The starting design was a nanobody (VHH) modelled against the phosphocarrier protein HPr from Desulfovibrionales. No binding measurements lie behind this account, and every structure and outcome is a prediction.

Target sequence: MNTTDAITKQVYIRNELGLHARPAAQIAQEAAKFSAHIKLKVGDMEADAKSVLDILSLAAARGKSITLQAHGQDAEKAVGHLERFFLDGFGES

Starting nanobody: QVQLVESGGGLVQAGGSLRLSCAVSGRTLNIYGFGWFRQAPGKEREFVAGIRISDGKTYVADSAKGRFTISRDNAKNSVYLQMDSLKPEDTALYYCAALRRTRKEGSDTFTLEFYWGQGTQVTVSS

Predicted starting complex, target first:
Amino acid sequence: MNTTDAITKQVYIRNELGLHARPAAQIAQEAAKFSAHIKLKVGDMEADAKSVLDILSLAAARGKSITLQAHGQDAEKAVGHLERFFLDGFGES
Amino acid sequence: QVQLVESGGGLVQAGGSLRLSCAVSGRTLNIYGFGWFRQAPGKEREFVAGIRISDGKTYVADSAKGRFTISRDNAKNSVYLQMDSLKPEDTALYYCAALRRTRKEGSDTFTLEFYWGQGTQVTVSS
Repeated sequence: MNTTDAITKQVYIRNELGLHARPAAQIAQEAAKFSAHIKLKVGDMEADAKSVLDILSLAAARGKSITLQAHGQDAEKAVGHLERFFLDGFGES
Repeated sequence: QVQLVESGGGLVQAGGSLRLSCAVSGRTLNIYGFGWFRQAPGKEREFVAGIRISDGKTYVADSAKGRFTISRDNAKNSVYLQMDSLKPEDTALYYCAALRRTRKEGSDTFTLEFYWGQGTQVTVSS
């Protein structure tokens, strides 16, 4: 049983188009750089942040609040990195 | 390269059903999933449904849950979208997509690519 606490942060969709194909692919590529298990949660839905199809299924629009959760050796780095990506609006307006 | 050809679109009354087909040919190496997306006039292309090749897990957007079903017939190299209980707001150009993941040369990262068909029009009248 894993007794290590997960690292959790709230992030928001800032870009106009939300989690469409391009940012979904970019999130998955960035998340894959870390060994941590990383989840994106919206309500009772959750997505593996390393899976493009999982992320797309969230269908999160601009302004949506997402719980970013990671656990593992590099979880803090993973959450910090991905948080910056959300804050930057995935490089989109 | 991989090629995707959609068919099965048309005009249907609200409450009706349509089945879209996507014929898959060409290079399929490293394709790990397929999806259906749609784009209505003046709106952004949005995800509708997806299927993972490795285990057949399906994904459906909230707007389509309980109404649309994605499936795949590997023997026929085809991906399907069964659309039931159609509404006027489902009117859109529907695209099939293939999701390819390849390892970058000399790296532990990968390249993600989407390949798109030309689309098939679905029009739902009230």

Numbering runs sequentially along each chain rather than by an antibody scheme. The nanobody sat against a largely helical face of HPr. Its framework residues Phe37 and Phe47 lay on HPr's Leu56, Glu44 met Leu17, and Tyr59 of CDR2 covered Leu53, Asp54 and Ser57. CDR3 spread over the target's Ala21, Ala25, Gln29, Ala32 and Val52. All mutations below were in the nanobody, and each design was made from and compared with the working design, the best up to that point.

The first design changed tyrosine 59 to aspartate and phenylalanine 110 to tryptophan. Tyr59 had hydrogen-bonded to HPr's Asp54, and Phe110 in CDR3 had rested on Gln29 and Ala32. On this prediction, the pair would make binding far weaker. No reliable pose emerged. A carboxylate facing Asp54 may have been repelled, though the mutations were not separated.

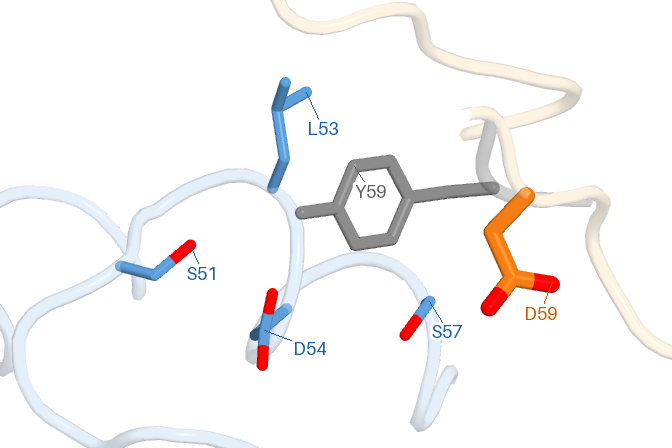
Tyrosine 59 to aspartate, laid onto the earlier pose near Leu53, Asp54 and Ser57, with the old side chain gray, the new one orange and target residues blue. In every panel, a dashed line is a polar contact in that particular model; the discussion ignores those that don't recur across predictions.

The next design changed glycine 33 to glutamate, tyrosine 59 to phenylalanine, leucine 99 to glutamine and phenylalanine 114 to tryptophan. Gly33 in CDR1 had no steady contact, while Tyr59 bonded to HPr's Asp54. In CDR3, Leu99 touched the target's Val52 and Leu53, and Phe114 touched Ala21, Val52 and Leu56. Upon these mutations, the complex was predicted to form far less readily. Its placement was uncertain. Losing the Tyr59 hydroxyl and bringing polar groups near a greasy patch were both plausible costs.

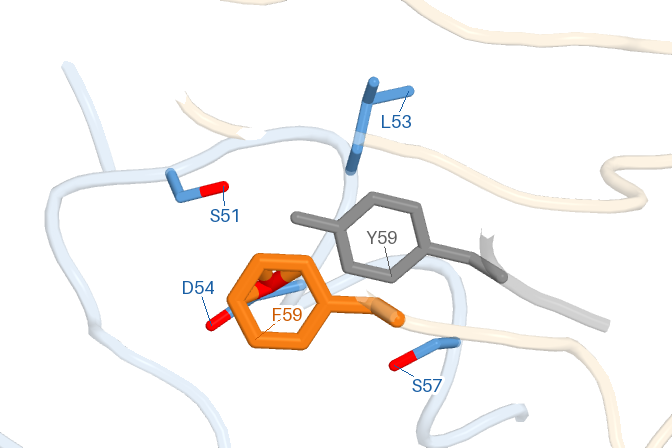
Tyrosine 59 to phenylalanine, beside the target's Leu53, Asp54 and Ser57.

Tyrosine 32 to isoleucine came with phenylalanine 110 to tryptophan. Tyr32 in CDR1 had grazed HPr's Val52, and Phe110 had a backbone hydrogen bond to Gln29. For this binder, the pair was computed to be roughly binding-neutral. Ile32 made no lasting contact and Trp110 only brushed Gln29, while Trp116 reached Ala21 and Leu99 left Leu53. The contacts of Phe110 therefore seemed dispensable.

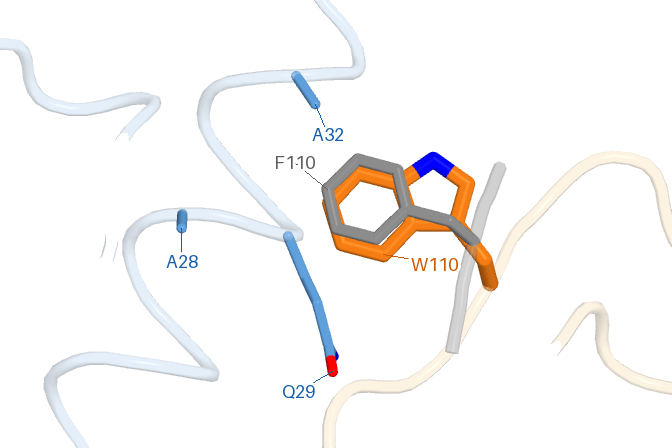
Phenylalanine 110 to tryptophan, near the target's Ala28, Gln29 and Ala32.

Another design changed tyrosine 32 to leucine, glycine 50 to methionine, threonine 111 to leucine and leucine 112 to glutamate. Tyr32, Gly50 (CDR2) and Thr111 (CDR3) had lightly touched HPr's Val52, Leu53 and Gln29 respectively, and Leu112 lay against Ala25 and Gln29. With these engineered in, the target was expected to find the nanobody a looser partner. The pose was unresolved. Burying a charge against Ala25 may have been costly, as may added bulk at position 50.

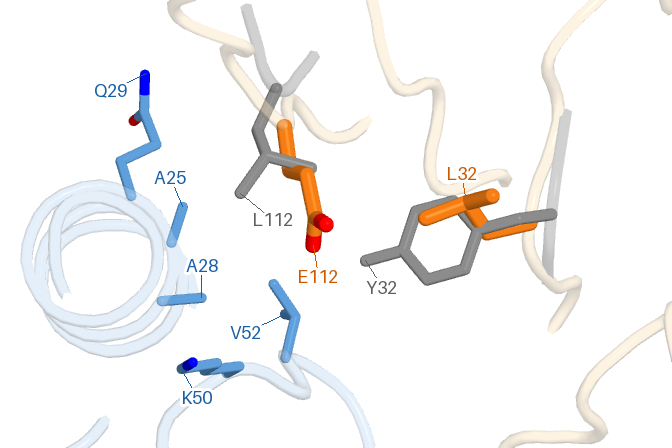
Leucine 112 to glutamate and tyrosine 32 to leucine, laid onto the earlier pose near the target's Ala25, Gln29 and Val52.

Leucine 112 to valine was paired with phenylalanine 114 to tyrosine. The old residues had covered HPr's Ala25 and Gln29, and Ala21, Val52 and Leu56, respectively. The variant's predicted binding fell far below the working design's. There was no dependable pose to inspect, and the old contacts did not explain so large a loss from such modest changes.

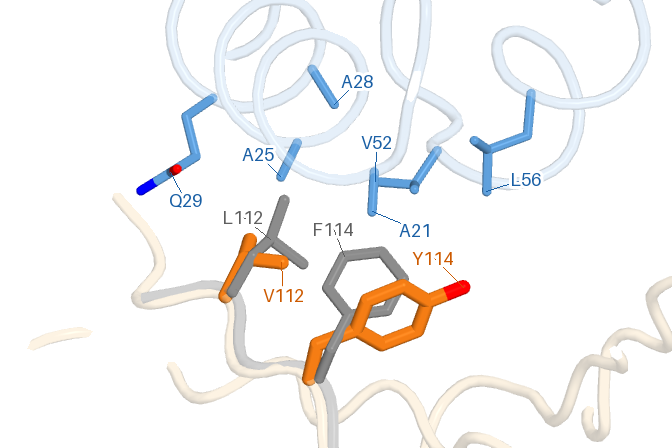
Phenylalanine 114 to tyrosine and leucine 112 to valine, laid onto the earlier pose near the target's Ala21, Ala25, Val52 and Leu56.

Glycine 33 to aspartate and glycine 50 to alanine followed. Gly33 had stayed clear of HPr, and Gly50 had skimmed its Leu53. The computed verdict was much worse binding. The nanobody could not be placed with confidence. These sites may have had little room for side chains, or needed glycine's backbone freedom.

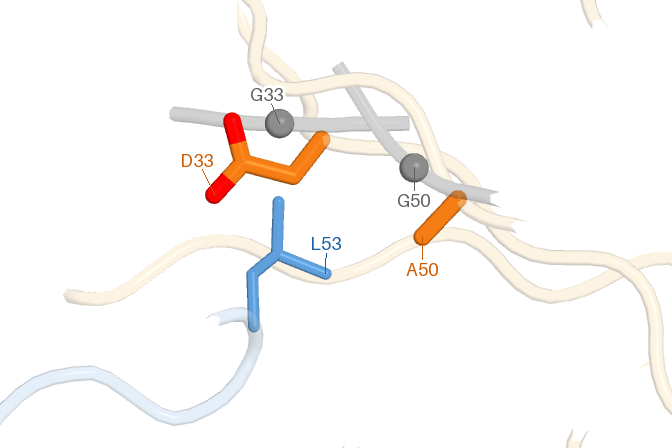
Glycine 50 to alanine and glycine 33 to aspartate, with the target's Leu53.

Phenylalanine 110 to isoleucine was combined with leucine 112 to tyrosine. Phe110 had contacted HPr's Gln29 and Ala32, and Leu112 its Ala25 and Gln29. On this prediction, the pair would make binding far stronger, and it became the working design. Ile110 kept Ala32. Tyr112 spanned Ala25, Ala28, Gln29 and Val52, hydrogen-bonding to the backbone of Lys50 and through its own backbone to Gln29. Tyr32 also gained Leu53 and Trp116 gained Ala21, while Leu99 lost Leu53. The ring plausibly filled space over the small alanines, but neither mutation was tested alone.

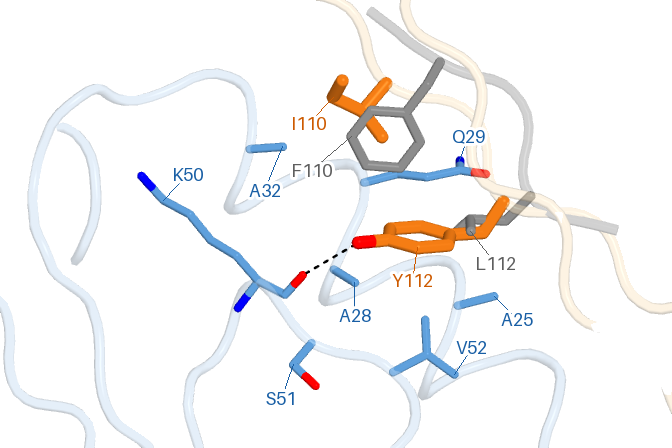
Leucine 112 to tyrosine and phenylalanine 110 to isoleucine, with the target's Ala25, Ala28, Gln29, Ala32, Lys50 and Val52.

The following design changed tyrosine 59 to arginine, threonine 111 to leucine, tyrosine 112 to leucine and phenylalanine 114 to tyrosine. Tyr59 had bonded to HPr's Asp54, Thr111 had grazed Gln29, Tyr112 had stretched from Ala25 to Lys50, and Phe114 had touched Ala21, Val52 and Leu56. With these mutations, the modelled complex formed less readily. Arg59 made a salt bridge with Asp54 and Tyr114 bonded to Ala21's backbone. However, Leu112 lost Ala28, Lys50 and Val52, Tyr114 lost Val52 and Leu56, and Tyr32 let go of Ser51 and Leu53. The new polar links apparently did not repay the lost packing.

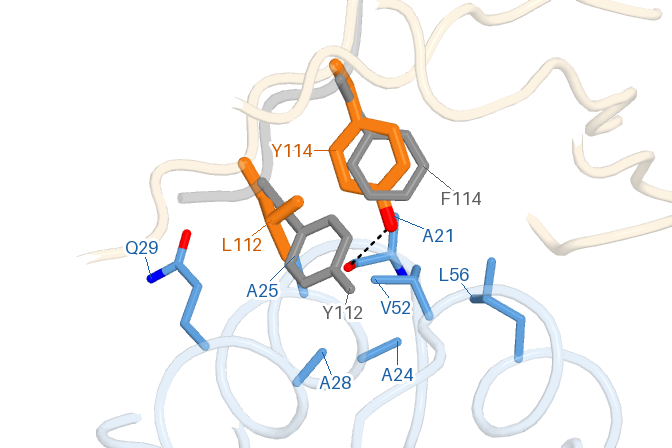
Tyrosine 112 to leucine and phenylalanine 114 to tyrosine, with the target's Ala21, Ala25, Gln29, Val52 and Leu56.

Threonine 111 to histidine came with tyrosine 112 to histidine. Thr111 had been at the edge of HPr's Gln29, and Tyr112 had bonded to Gln29 and Lys50. For this binder, the pair was predicted to leave binding about the same. His111 stayed peripheral, and His112 lost both bonds but still covered Ala25, Ala28 and Val52. Tyr32 lost its contacts, while Leu99 gained Leu53 and Thr109 gained Gln29. The hydrogen bonds of Tyr112 thus looked optional.

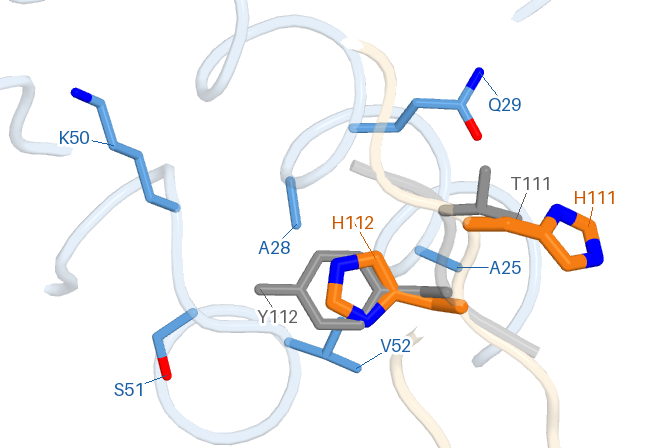
Tyrosine 112 to histidine and threonine 111 to histidine, near the target's Ala25, Ala28, Gln29 and Val52.

Next came glycine 50 to leucine, isoleucine 51 to phenylalanine, tyrosine 59 to methionine and tyrosine 112 to aspartate. Gly50 and Ile51 had brushed HPr's Leu53, Tyr59 had bonded to Asp54, and Tyr112 had covered Ala25, Ala28 and Val52. Given these changes, the target was expected to find the nanobody a much looser partner. No trustworthy pose resulted. An acid again faced a nonpolar patch, although crowding at 50 or losing Tyr59 could equally have been responsible.

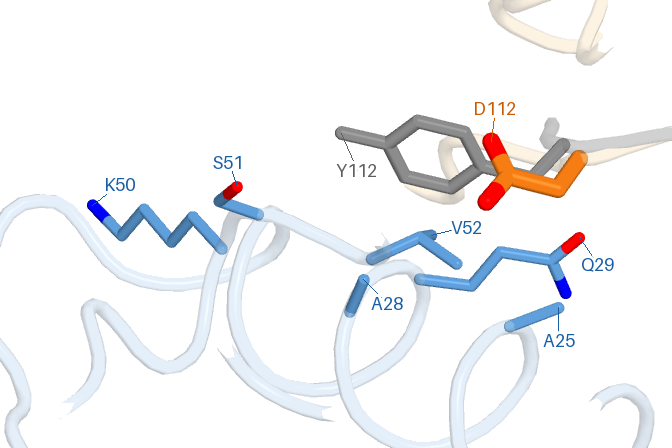
Tyrosine 112 to aspartate, laid onto the earlier pose near the target's Ala25, Ala28, Lys50 and Val52.

Tyrosine 112 to phenylalanine was paired with phenylalanine 114 to tyrosine. Tyr112 had bonded to HPr's Gln29 and Lys50, and Phe114 had lain on Ala21, Val52 and Leu56. The variant's computed binding roughly paralleled the working design's. Phe112 kept Ala28, Gln29 and Val52 without hydrogen bonds. Tyr114 bonded to Ala21's backbone and touched Ala21, Ala25 and Val52. Both rings stayed on Val52, which may have mattered more than hydroxyl placement.

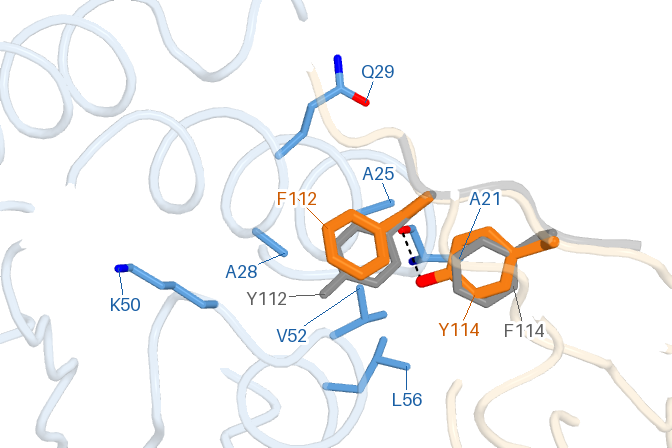
Tyrosine 112 to phenylalanine and phenylalanine 114 to tyrosine, with the target's Ala21, Ala25, Ala28 and Val52.

Glycine 50 to leucine returned alongside phenylalanine 114 to glutamine. Gly50 had sat just beside HPr's Leu53, and Phe114 among Ala21, Val52 and Leu56. The predicted verdict was sharply worsened binding. The model gave no secure placement. A polar amide probably suited that hydrophobic patch poorly, but the leucine could also have caused the loss.

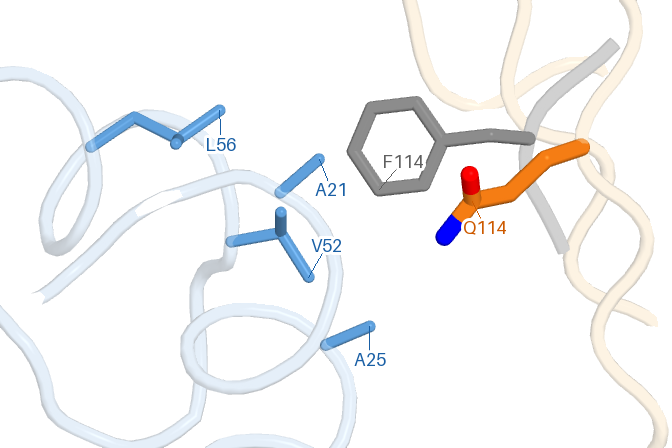
Phenylalanine 114 to glutamine, laid onto the earlier pose near the target's Ala21, Val52 and Leu56.

A further design changed tyrosine 32 to methionine, tyrosine 59 to isoleucine, isoleucine 110 to arginine and phenylalanine 114 to valine. Tyr32 had bonded to HPr's Ser51, Tyr59 to Asp54, Ile110 had met Ala32, and Phe114 had reached Val52 and Leu56. On this prediction, the set would make binding far weaker. The pose was again uncertain. Removing the rings at both 59 and 114 likely stripped away central packing.

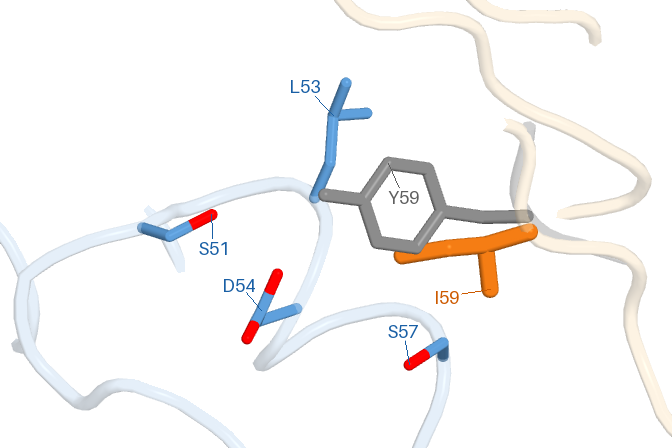
Tyrosine 59 to isoleucine, laid onto the earlier pose near the target's Leu53, Asp54 and Ser57.

Isoleucine 51 to tyrosine came with tyrosine 112 to threonine. Ile51 had grazed HPr's Leu53, whereas Tyr112 had spanned Ala25, Ala28, Gln29 and Val52. Upon these mutations, the complex was predicted to form about as readily. Tyr51 remained marginal and Thr112 held only Val52. Tyr32 lost its contacts and Phe37 lost Ala21, but Leu99 gained Leu53, Thr109 met Gln29 and Thr111 hydrogen-bonded to it. Neighbours seemingly compensated, so a ring at 112 was not essential.

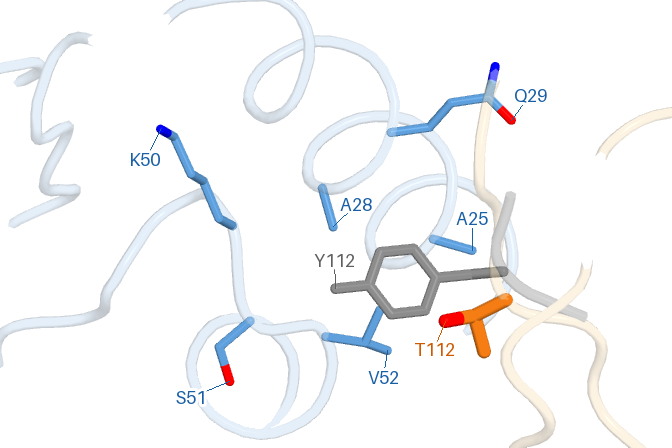
Tyrosine 112 to threonine, near the target's Ala25, Ala28, Gln29 and Val52.

Another design changed asparagine 30 to serine, tyrosine 32 to lysine and phenylalanine 34 to tyrosine in CDR1, and serine 107 to threonine in CDR3. Tyr32 had bonded to HPr's Ser51 and touched Leu53, which Phe34 also grazed. Asn30 and Ser107 had no steady contacts. For this binder, the set was predicted to help binding, and it became the working design. None of the new residues held onto HPr, and Phe47 lost Ser57, so the contacts did not explain the gain.

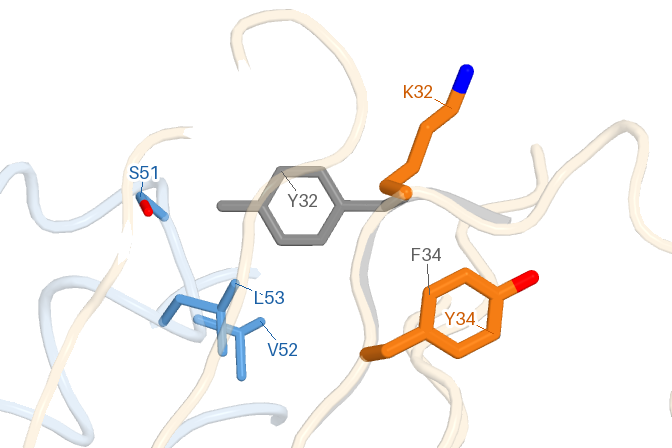
Tyrosine 32 to lysine and phenylalanine 34 to tyrosine, near the target's Ser51, Val52 and Leu53.

Glycine 50 to serine, arginine 52 to histidine, tyrosine 59 to lysine and leucine 99 to isoleucine were then made together. Gly50 had brushed HPr's Leu53, and Arg52 its Leu53 and Asp54. Tyr59 had bonded to Asp54, and Leu99 had touched Val52. With these built in, the target was expected to find the nanobody a far looser partner. Ser50 and Ile99 met Leu53, and His52 bonded to Ser51 and Asp54. Lys59 bonded to Glu46's backbone and kept Ser57, but left Leu53 and Asp54. Phe37 and Trp116 lost Ala21, and Tyr112 its bond to Gln29. The new contacts apparently could not offset these losses.

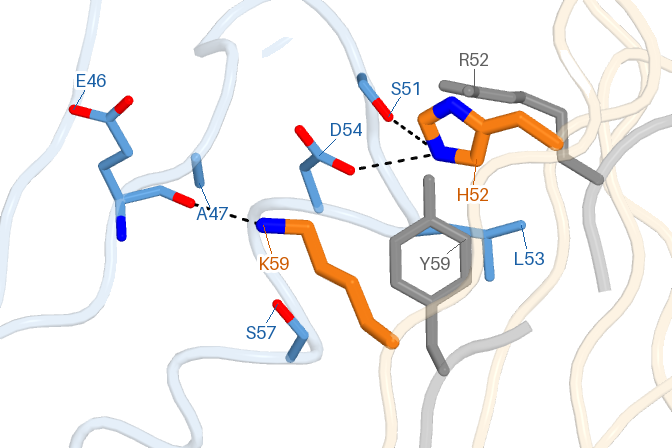
Tyrosine 59 to lysine and arginine 52 to histidine, with the target's Glu46, Ser51, Asp54 and Ser57.

The best design overall carried Ser30, Lys32, Tyr34, Thr107, Ile110 and Tyr112. Its predicted binding far exceeded the start's, and its interface was modelled with confidence.

Final nanobody: QVQLVESGGGLVQAGGSLRLSCAVSGRTLSIKGYGWFRQAPGKEREFVAGIRISDGKTYVADSAKGRFTISRDNAKNSVYLQMDSLKPEDTALYYCAALRRTRKEGTDTITYEFYWGQGTQVTVSS

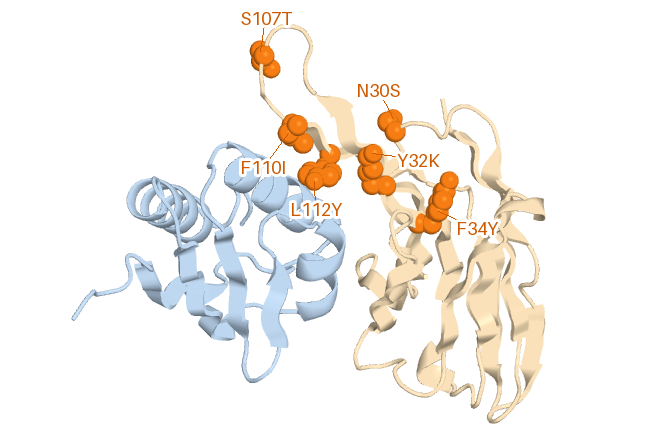
The final complex, with the target pale blue, the binder pale orange and side chains that differ from the start as orange spheres.

The predictions favored hydrophobic cover over HPr's Ala21, Val52, Leu53 and Leu56, supplied by the nanobody's Phe37, Phe47, Leu99, Phe114 and Trp116. Position 114 did best as phenylalanine, with tyrosine tolerated in one setting. Position 59 favored tyrosine, which both covered Leu53 and bonded to Asp54, and every design replacing it fared worse. The largest gain paired Ile110 on Ala32 with Tyr112 over Ala25 and Ala28, although designs with phenylalanine, histidine or threonine at 112 held level. CDR1 needed no direct contact. The predictions disfavored acids at 112, replacing Gly33 or Gly50, and trading nonpolar packing for extra polar bonds. Because mutations always came in groups, each of these preferences remained an inference.